A nanobody on a lactoylglutathione lyase-related protein from Comamonas

Q: What is the target, and how does the starting design sit on it?

A: The target is a putative enzyme related to lactoylglutathione lyase, from Comamonas, and the sequence shown may be one domain of it. The binder is a nanobody, a single antibody domain that grips with its loops. Structures and binding effects here are all computed, and none has been measured.

Target sequence: MSAKGQAGVVLYVKDIERVAQFYAQVLGLQEQNRLPGWVALASATFQLELHAIPAEIAERIDISTPPQRRENVALKFFVSVPSLVDAGARASNLGGAMFHEAWTGPGYSACNAMDCEGNVFQLREDAPALV
Starting design: QVQLQESGGGLVQAGGSLRVSCAASGRTFGITAMAWFRQAPGKEREFLAAMFILNLAVYGDSVRGRFTISRDYAKNSVDLQLDGLRPEDTAVYYCAATHLALSLSDEDEYVYWGQGTQVTVSS

Backbone model:
Amino acid sequence: MSAKGQAGVVLYVKDIERVAQFYAQVLGLQEQNRLPGWVALASATFQLELHAIPAEIAERIDISTPPQRRENVALKFFVSVPSLVDAGARASNLGGAMFHEAWTGPGYSACNAMDCEGNVFQLREDAPALV
Amino acid sequence: QVQLQESGGGLVQAGGSLRVSCAASGRTFGITAMAWFRQAPGKEREFLAAMFILNLAVYGDSVRGRFTISRDYAKNSVDLQLDGLRPEDTAVYYCAATHLALSLSDEDEYVYWGQGTQVTVSS
């Protein structure tokens, strides 16, 4: 059940509670609904559904501390946050990381990051509006 | 809802092979796992194999190496190839599906079930 019917992402994870805490605090998402093995998080502009990986598959996945980047994927989602610096600090405190290379695009700064299971995503900070 | 229909059961000699198919229809988007179980008379239902997203497969210990689960996107089906069949493989074979599973081998996780197809292996 979505608050706004906006676009979103479904992410499959080993530790749904840990990953839910990560994205709620790093991206400023609010929990919308929950079932065993499924958590829906959202903001006004973004929806993230977390789905547990079934135990028999999850046990084949080793996640180190810190996690290794999950490479060789064709898709990366991005979300705007109020501050890359603050989001990066929260990501580090919660077992993920913001990577070193930041860049600028049209109207934003961006940096890639990983969550506490090594899933790569992109943080963006919008440029201040002109006066 | 989702409807599941098994096909491909029948009588086969020991050592033979058989392919059972499970066609899914209805509101099938959102299904994340499909599985095969079997039940012999007087026995508990037994997990055989499951297919999760991205063609990830899990097998029960008793059938590993003999049975192969696969997906046929053209037919919208999940198939189980049964090789090296033995008389003890005689059972009704059931297809099951769910939107959400914490364990692929736990029959209680599956919401949708077919009516089953009989496989009989003669000596």
């Amino acid at each position: 059940m979505s608050a706004k019917g906006q676009a979103g992402v479904v992410l499959y994870v080993k530790d749904i509670e840990r990953v839910a805490q990560f994205y709620a605090q790093v991206l400023g998402l609010q929990e919308q609904n929950r079932l065993p093995g499924w958590v829906a998080l959202a903001s006004a502009t973004f929806q993230l559904e977390l789905h547990a990986i079934p135990a028999e598959i999850a046990e084949r996945i080793d996640i180190s501390t810190p996690p290794q980047r999950r490479e060789n994927v064709a898709l990366k989602f991005f979300v705007s946050v109020p501050s890359l610096v603050d989001a990066g600090a929260r990501a580090s405190n919660l077992g993920g990381a913001m990577f070193h290379e930041a860049w600028t695009g049209p109207g934003y700064s961006a940096c890639n990051a990983m969550d506490c299971e090594g899933n790569v995503f992109q943080l963006r900070e919008d440029a201040p509006a002109l006066v | 809802q989702v409807q599941l229909q098994e096909s491909g059961g029948g009588l086969v000699q020991a050592g033979g092979s058989l392919r059972v198919s499970c066609a899914a229809s209805g509101r099938t988007f959102g299904i994340t796992a499909m599985a095969w179980f079997r039940q012999a008379p007087g026995k508990e239902r037994e997990f055989l194999a499951a297919m999760f997203i991205l063609n990830l497969a899990v097998y029960g210990d008793s059938v590993r190496g003999r049975f192969t689960i696969s997906r046929d996107y053209a037919k919208n089906s999940v198939d189980l190839q049964l090789d090296g069949l033995r008389p003890e493989d005689t059972a009704v074979y059931y297809c099951a599906a769910t939107h959400l599973a914490l364990s692929l081998s736990d029959e209680d996780e599956y919401v949708y079930w077919g009516q089953g197809t009989q496989v009989t292996v003669s000596s």

Residues are counted straight along each chain, not by an antibody scheme. In the starting model, two binder loops do most of the work. In the second loop, Phe52 packs on target residues Tyr12, His51, Pro54 and Ile57. Nearby, Ile53 packs on Tyr12, Leu56 on Ile57, and Val58 on Glu56 and Ile57, while the backbone of Ala57 hydrogen-bonds to Arg60. In the third loop, Leu100 packs on Trp38 and His51, Leu102 on Pro36 and Gly37, and Leu104 on Pro54 and Ile57. The backbones of His99 and Leu102 hydrogen-bond to His51 and Ala55. Target Glu56 is the polar centre: the side chains of Ser103 and Ser105 and the backbones of Leu104 and Ser105 all hydrogen-bond to it. This design is the first parent, and each mutant below is compared with the parent of the moment.

Q: What happens when Leu100 to Ile and Ser103 to Pro are made together in the third loop?

A: The modelled interface deteriorates badly, so the parent stays. In the parent, Leu100 covers target Trp38 and His51, and Ser103 hydrogen-bonds to Glu56. The mutant has no dependable modelled placement, so its new contacts can't be read. Proline has no side-chain hydroxyl to offer Glu56, which may contribute, but the two replacements can't be separated.

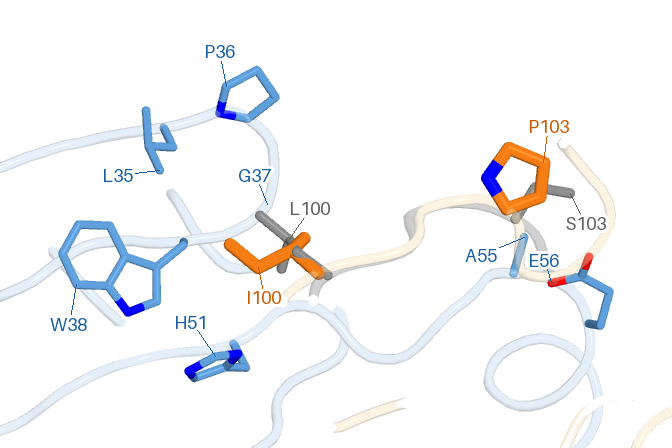
Close-up of Leu100 to Ile and Ser103 to Pro, old side chains gray and new ones orange, near target residues Trp38, His51 and Glu56 in blue. The close-ups each come from a single predicted structure, whose polar contacts are dashed; some don't hold up in repeat predictions, and the text doesn't count them.

Q: How does the interface respond to Ser103 to Gly with Ser105 to Pro?

A: A large predicted loss follows, and the parent is kept. Both serines reach target Glu56 through their side chains, and Ser105 adds a backbone hydrogen bond. Neither glycine nor proline has a side-chain hydroxyl, so the likely cost is polar contact with Glu56. The mutant's own placement is too uncertain to confirm this.

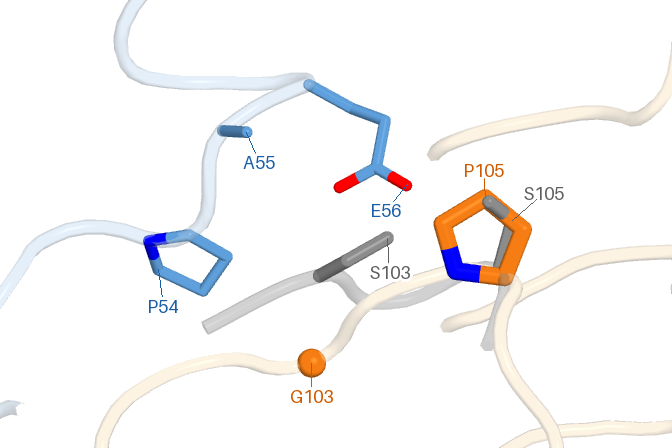
Close-up of Ser103 to Gly and Ser105 to Pro, laid onto the earlier design's pose, near target residues Pro54, Ala55 and Glu56.

Q: What if Ile53 becomes Tyr and Ser103 becomes Lys?

A: The predicted interface is plainly worse, and the parent remains. Ile53 packs on target Tyr12, whereas Tyr53 finds no lasting contact with the target. Lys103 lies against Glu56 but gives up the serine's hydrogen bond, and Leu100 also loses its packing on Trp38. Lysine's positive charge might be expected to suit the acidic glutamate, yet that attraction apparently doesn't make up for the other losses.

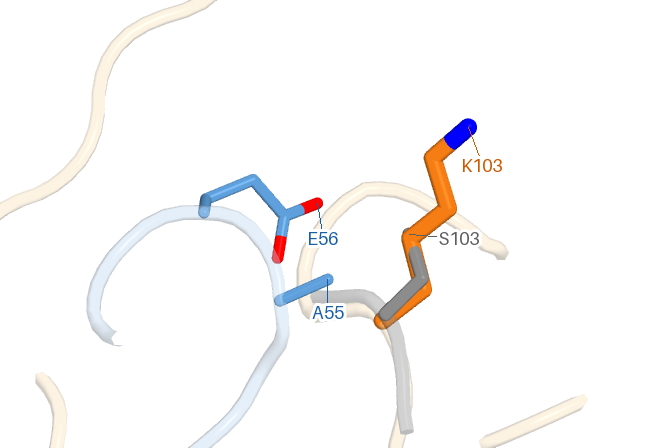
Close-up of Ser103 to Lys near target residues Ala55 and Glu56.

Q: Does the site accept Ile53 to Leu alongside Leu104 to His?

A: The modelled interface deteriorates severely, and the parent is unchanged. Ile53 rests on target Tyr12. Leu104 fills the space by Pro54 and Ile57 while its backbone hydrogen-bonds to Glu56. Histidine is more polar than leucine and probably suits that greasy patch less well, but the mutant's pose is unreliable and the effect of Leu53 can't be isolated.

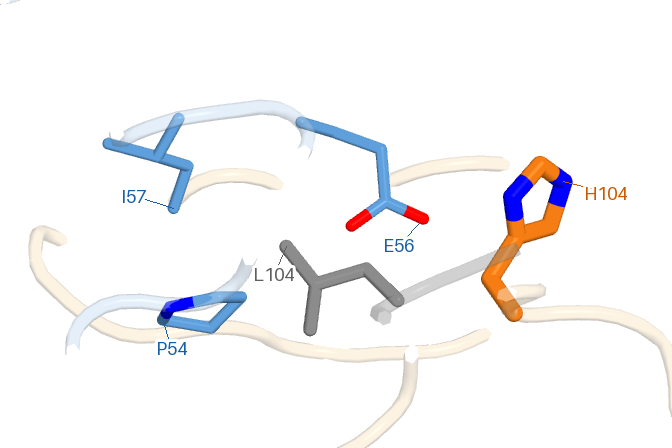
Close-up of Leu104 to His near target residues Pro54, Glu56 and Ile57.

Q: What follows from Thr32 to Ile in the first loop, paired with Ser103 to Asn?

A: A plain predicted loss, and the parent holds. Position 32 sits at the margin, grazing target Tyr12 and His51 equally lightly as threonine or isoleucine. The visible change is at 103, where serine's hydrogen bond to Glu56 gives way to a glancing touch on Ala55 and Glu56. Asparagine is polar too, so its larger size may be what fits poorly.

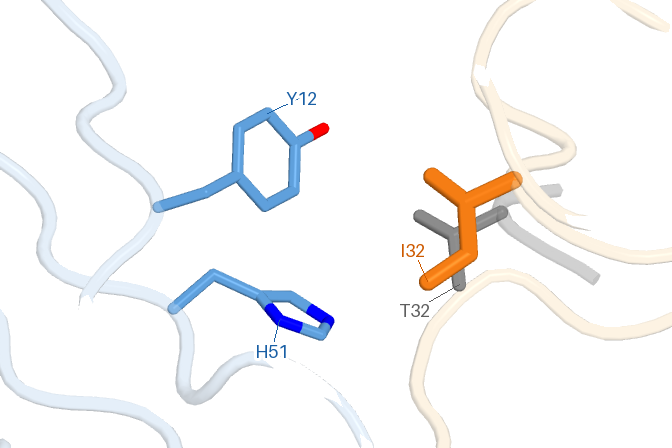
Close-up of Thr32 to Ile near target residues Tyr12 and His51.

Q: How does Phe52 to Leu fare when Ser105 also becomes Asp?

A: Much worse than the parent, by prediction, so neither replacement is carried forward. Phe52 spreads over target Tyr12, His51, Pro54 and Ile57, while Ser105 bonds to Glu56. Aspartate would put a negative charge beside the negative glutamate, a plausible source of repulsion. Leucine also lacks the aromatic ring, and with no trustworthy pose the blame can't be divided.

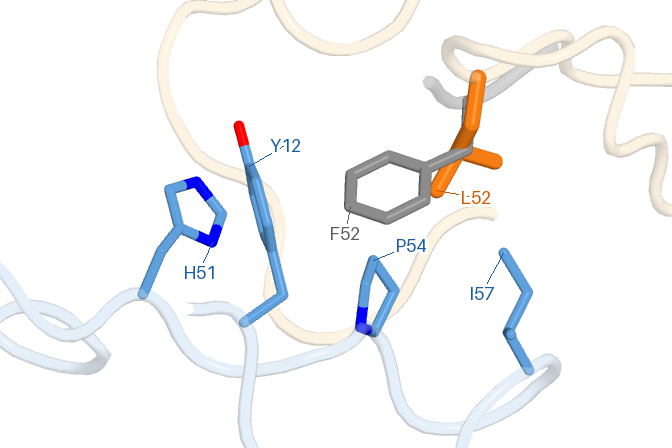
Close-up of Phe52 to Leu, laid onto the earlier design's pose, near target residues Tyr12, His51, Pro54 and Ile57.

Q: And Phe52 to Val with Ser105 to Ala?

A: Again the modelled interface worsens greatly, and the parent stands. Valine is much smaller than phenylalanine, so it probably covers less of the surface formed by Tyr12, His51, Pro54 and Ile57. Alanine, for its part, has no hydroxyl with which to bond Glu56. The model gives no firm placement, so both ideas remain inferences.

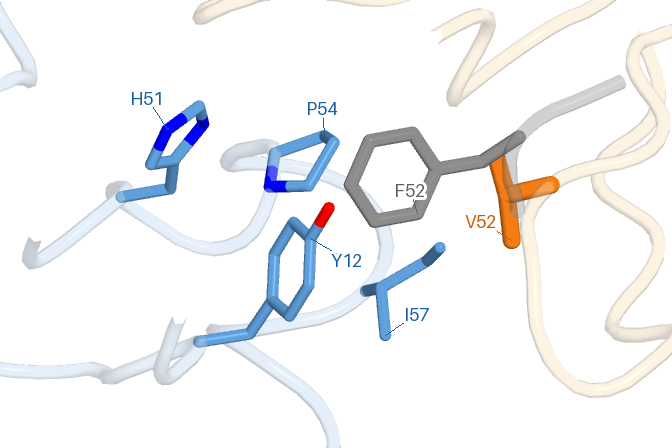
Close-up of Phe52 to Val near target residues Tyr12, His51, Pro54 and Ile57.

Q: What do the polar replacements Phe52 to Arg and Leu104 to Asn do together?

A: They bring a large predicted loss, leaving the parent in place. Both positions face nonpolar parts of the target in the parent: Phe52 packs on Pro54 and Ile57 among others, and Leu104 on the same two residues. Arginine's charge and asparagine's polarity are likely poor matches there. No reliable pose shows where either side chain goes.

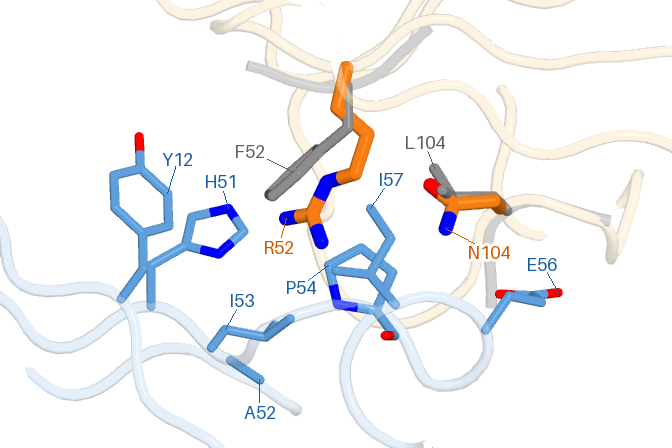
Close-up of Phe52 to Arg and Leu104 to Asn, laid onto the earlier design's pose, near target residues Tyr12, Pro54 and Ile57.

Q: Can Val58 become Gly while Leu104 becomes Lys?

A: The modelled interface collapses in rank, and the parent continues. Val58 packs on target Glu56 and Ile57, and Leu104 on Pro54 and Ile57, so both replacements alter the cover over Ile57. Glycine has no side chain to pack, and lysine brings a charge to a mostly greasy spot. That may explain the loss, though the mutant's contacts are too uncertain to check.

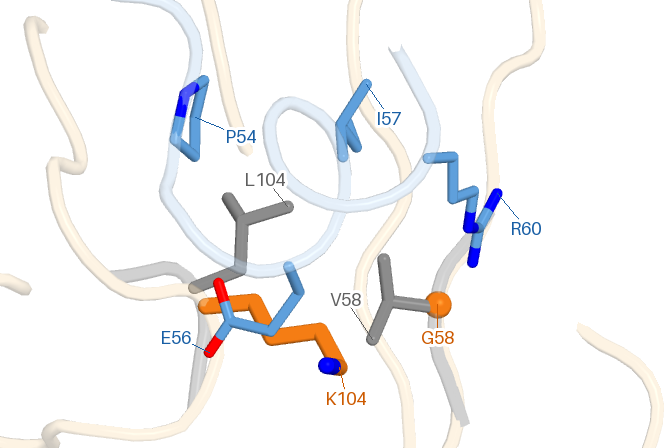
Close-up of Val58 to Gly and Leu104 to Lys, laid onto the earlier design's pose, near target residues Pro54, Glu56 and Ile57.

Q: What does Ala101 to Tyr do in company with Ser103 to Lys?

A: It gives another steep predicted decline, with no change of parent. Ala101 only skims target Ala52 and Pro54, while Ser103 hydrogen-bonds to Glu56. Tyrosine is far bulkier than alanine and may crowd this close-set stretch. Since the pose is unsettled and Lys103 changes too, the bulk explanation stays tentative.

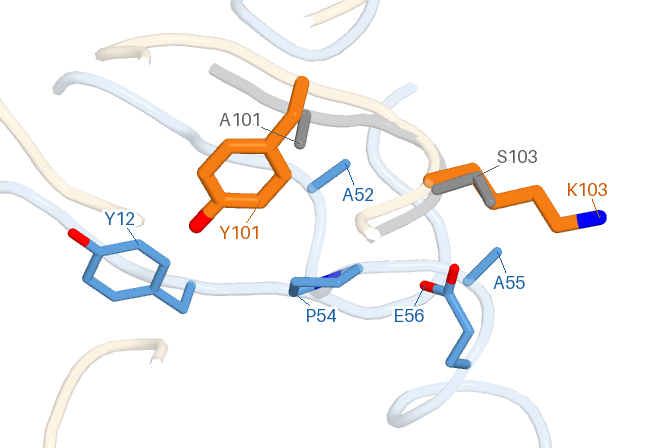
Close-up of Ala101 to Tyr and Ser103 to Lys near target residues Ala52, Pro54 and Glu56.

Q: What about Phe52 to Trp with Ala57 to Ser?

A: The modelled interface improves, and this mutant becomes the new parent, carrying Trp52 and Ser57 forward. Trp52 still packs on target Tyr12, Pro54 and Ile57, exchanging His51 for Ile53. Ser57 keeps the same backbone hydrogen bond to Arg60. Tryptophan's larger aromatic surface is a reasonable explanation for the gain, but the contribution of Ser57 isn't tested separately.

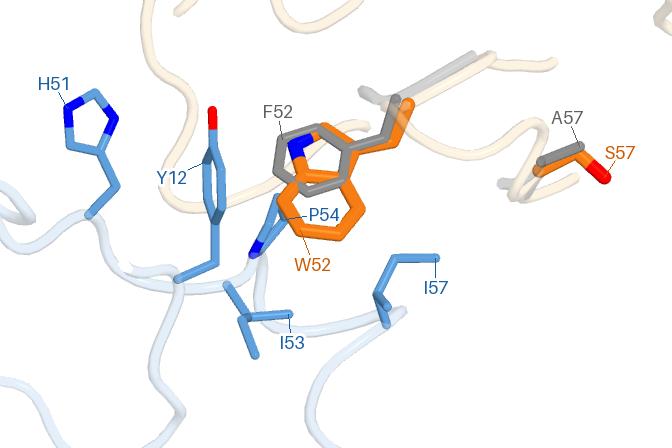
Close-up of Phe52 to Trp and Ala57 to Ser near target residues Tyr12, Ile53, Pro54 and Ile57.

Q: Starting from that parent, what comes of Leu104 to Phe and Ser105 to Lys?

A: A large predicted loss, so the parent with Trp52 and Ser57 remains. Surprisingly, most contacts survive. Phe104 packs on target Pro54, Ile57 and also Glu56, and its backbone hydrogen bond persists. Lys105 keeps its backbone bond to Glu56 but swaps the side-chain one for packing. That lost bond may matter, yet the contacts don't account for so large a drop.

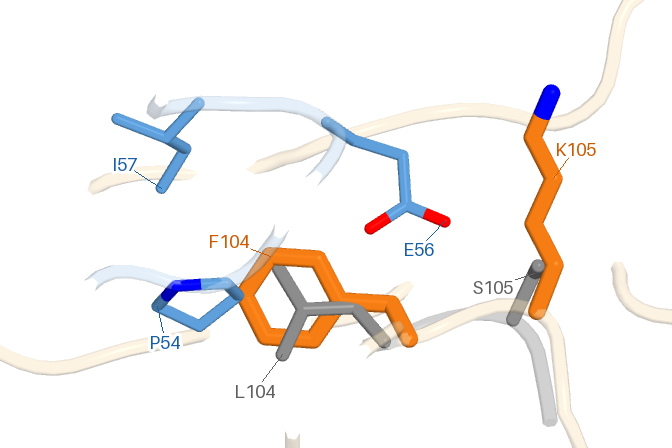
Close-up of Leu104 to Phe and Ser105 to Lys near target residues Pro54, Glu56 and Ile57.

Q: Where do Leu54 to Phe and Ala101 to Pro lead?

A: To a predicted gain, and both replacements join the parent. Leu54 has no lasting contact with the target, whereas Phe54 packs on Tyr12, adding an aromatic neighbour to an aromatic residue. Pro101 skims Ala52 and Pro54 just as alanine does. The new packing by Phe54 is the clearest visible reason, though proline could also help in ways the contacts don't show.

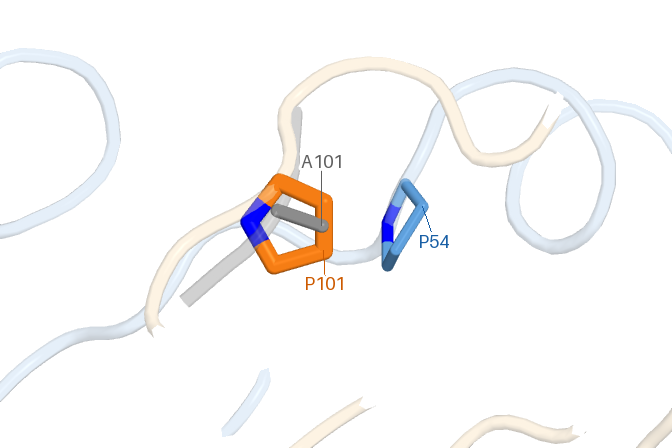
Close-up of Ala101 to Pro near target residue Pro54.

Q: Is the new parent helped or harmed by Phe54 to Tyr with Leu104 to Gln?

A: Harmed, and heavily, according to the model, so Phe54 and Leu104 stay. Phe54 packs on target Tyr12, and Leu104 on Pro54 and Ile57. Glutamine is polar where leucine is greasy, a probable mismatch with those two residues. Tyrosine's own effect is hidden by the pairing, and the pose is not dependable.

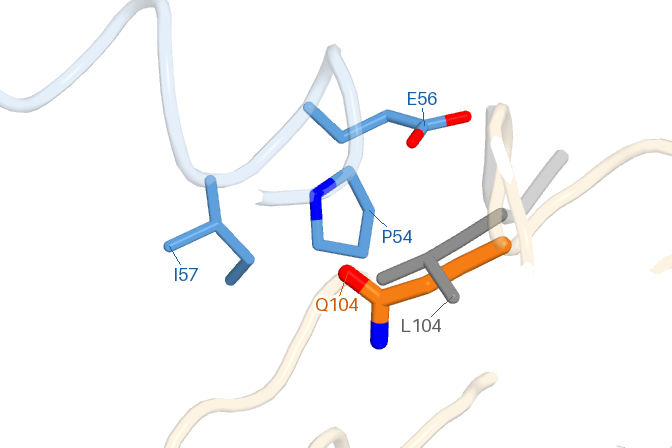
Close-up of Leu104 to Gln near target residues Pro54, Glu56 and Ile57.

Q: Finally, what does the interface make of Leu102 to Val and Leu104 to Phe?

A: It deteriorates strongly by prediction, and the parent is retained. Val102 keeps its packing on target Pro36 and its backbone pairing with Ala55. Phe104 adds Glu56 to its packing, and Pro101 now packs on Pro54. The one contact lost is the backbone hydrogen bond from Ser57 to Arg60, which seems too little to explain the size of the drop.

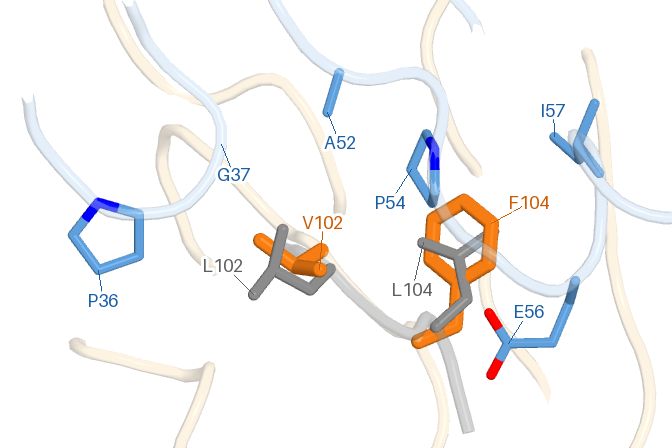
Close-up of Leu102 to Val and Leu104 to Phe near target residues Pro36, Pro54, Glu56 and Ile57.

Q: Which design is best overall?

A: The parent that carries Trp52, Phe54, Ser57 and Pro101. It is predicted to be better than the starting design, with moderate confidence in its modelled interface.

Final design: QVQLQESGGGLVQAGGSLRVSCAASGRTFGITAMAWFRQAPGKEREFLAAMWIFNLSVYGDSVRGRFTISRDYAKNSVDLQLDGLRPEDTAVYYCAATHLPLSLSDEDEYVYWGQGTQVTVSS

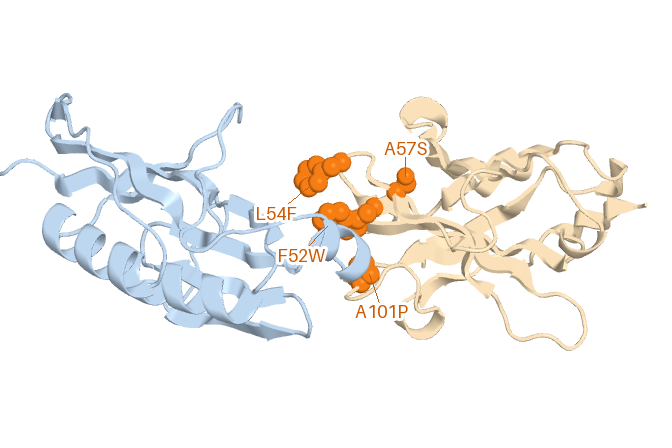
The whole final complex, target in pale blue and binder in pale orange, with the side chains that differ from the start as orange spheres.

Q: What does this target want from a binder?

A: The predictions favor a broad aromatic side chain at position 52, over target Tyr12, Pro54 and Ile57. Tryptophan appears in an improved mutant, while leucine, valine and arginine all appear in much poorer ones. An aromatic residue at 54 also looks useful against Tyr12, with phenylalanine the supported choice and tyrosine unresolved.

Around Glu56, small hydroxyl side chains are favored at 103 and 105. Every mutant that replaces either serine loses ground, including those with lysine, so opposite charge alone is no substitute. At 104, leucine is the safest choice beside Pro54 and Ile57: polar, charged and even phenylalanine versions all accompany large losses. Keeping Leu100, Leu102, Ile53 and Val58 is also prudent, since each mutant that changes one of them falls back.

Position 101 seems to prefer something compact, with proline in a gain and tyrosine in a loss. Most of these lessons come from paired replacements, so they are leanings, not proof about any single residue.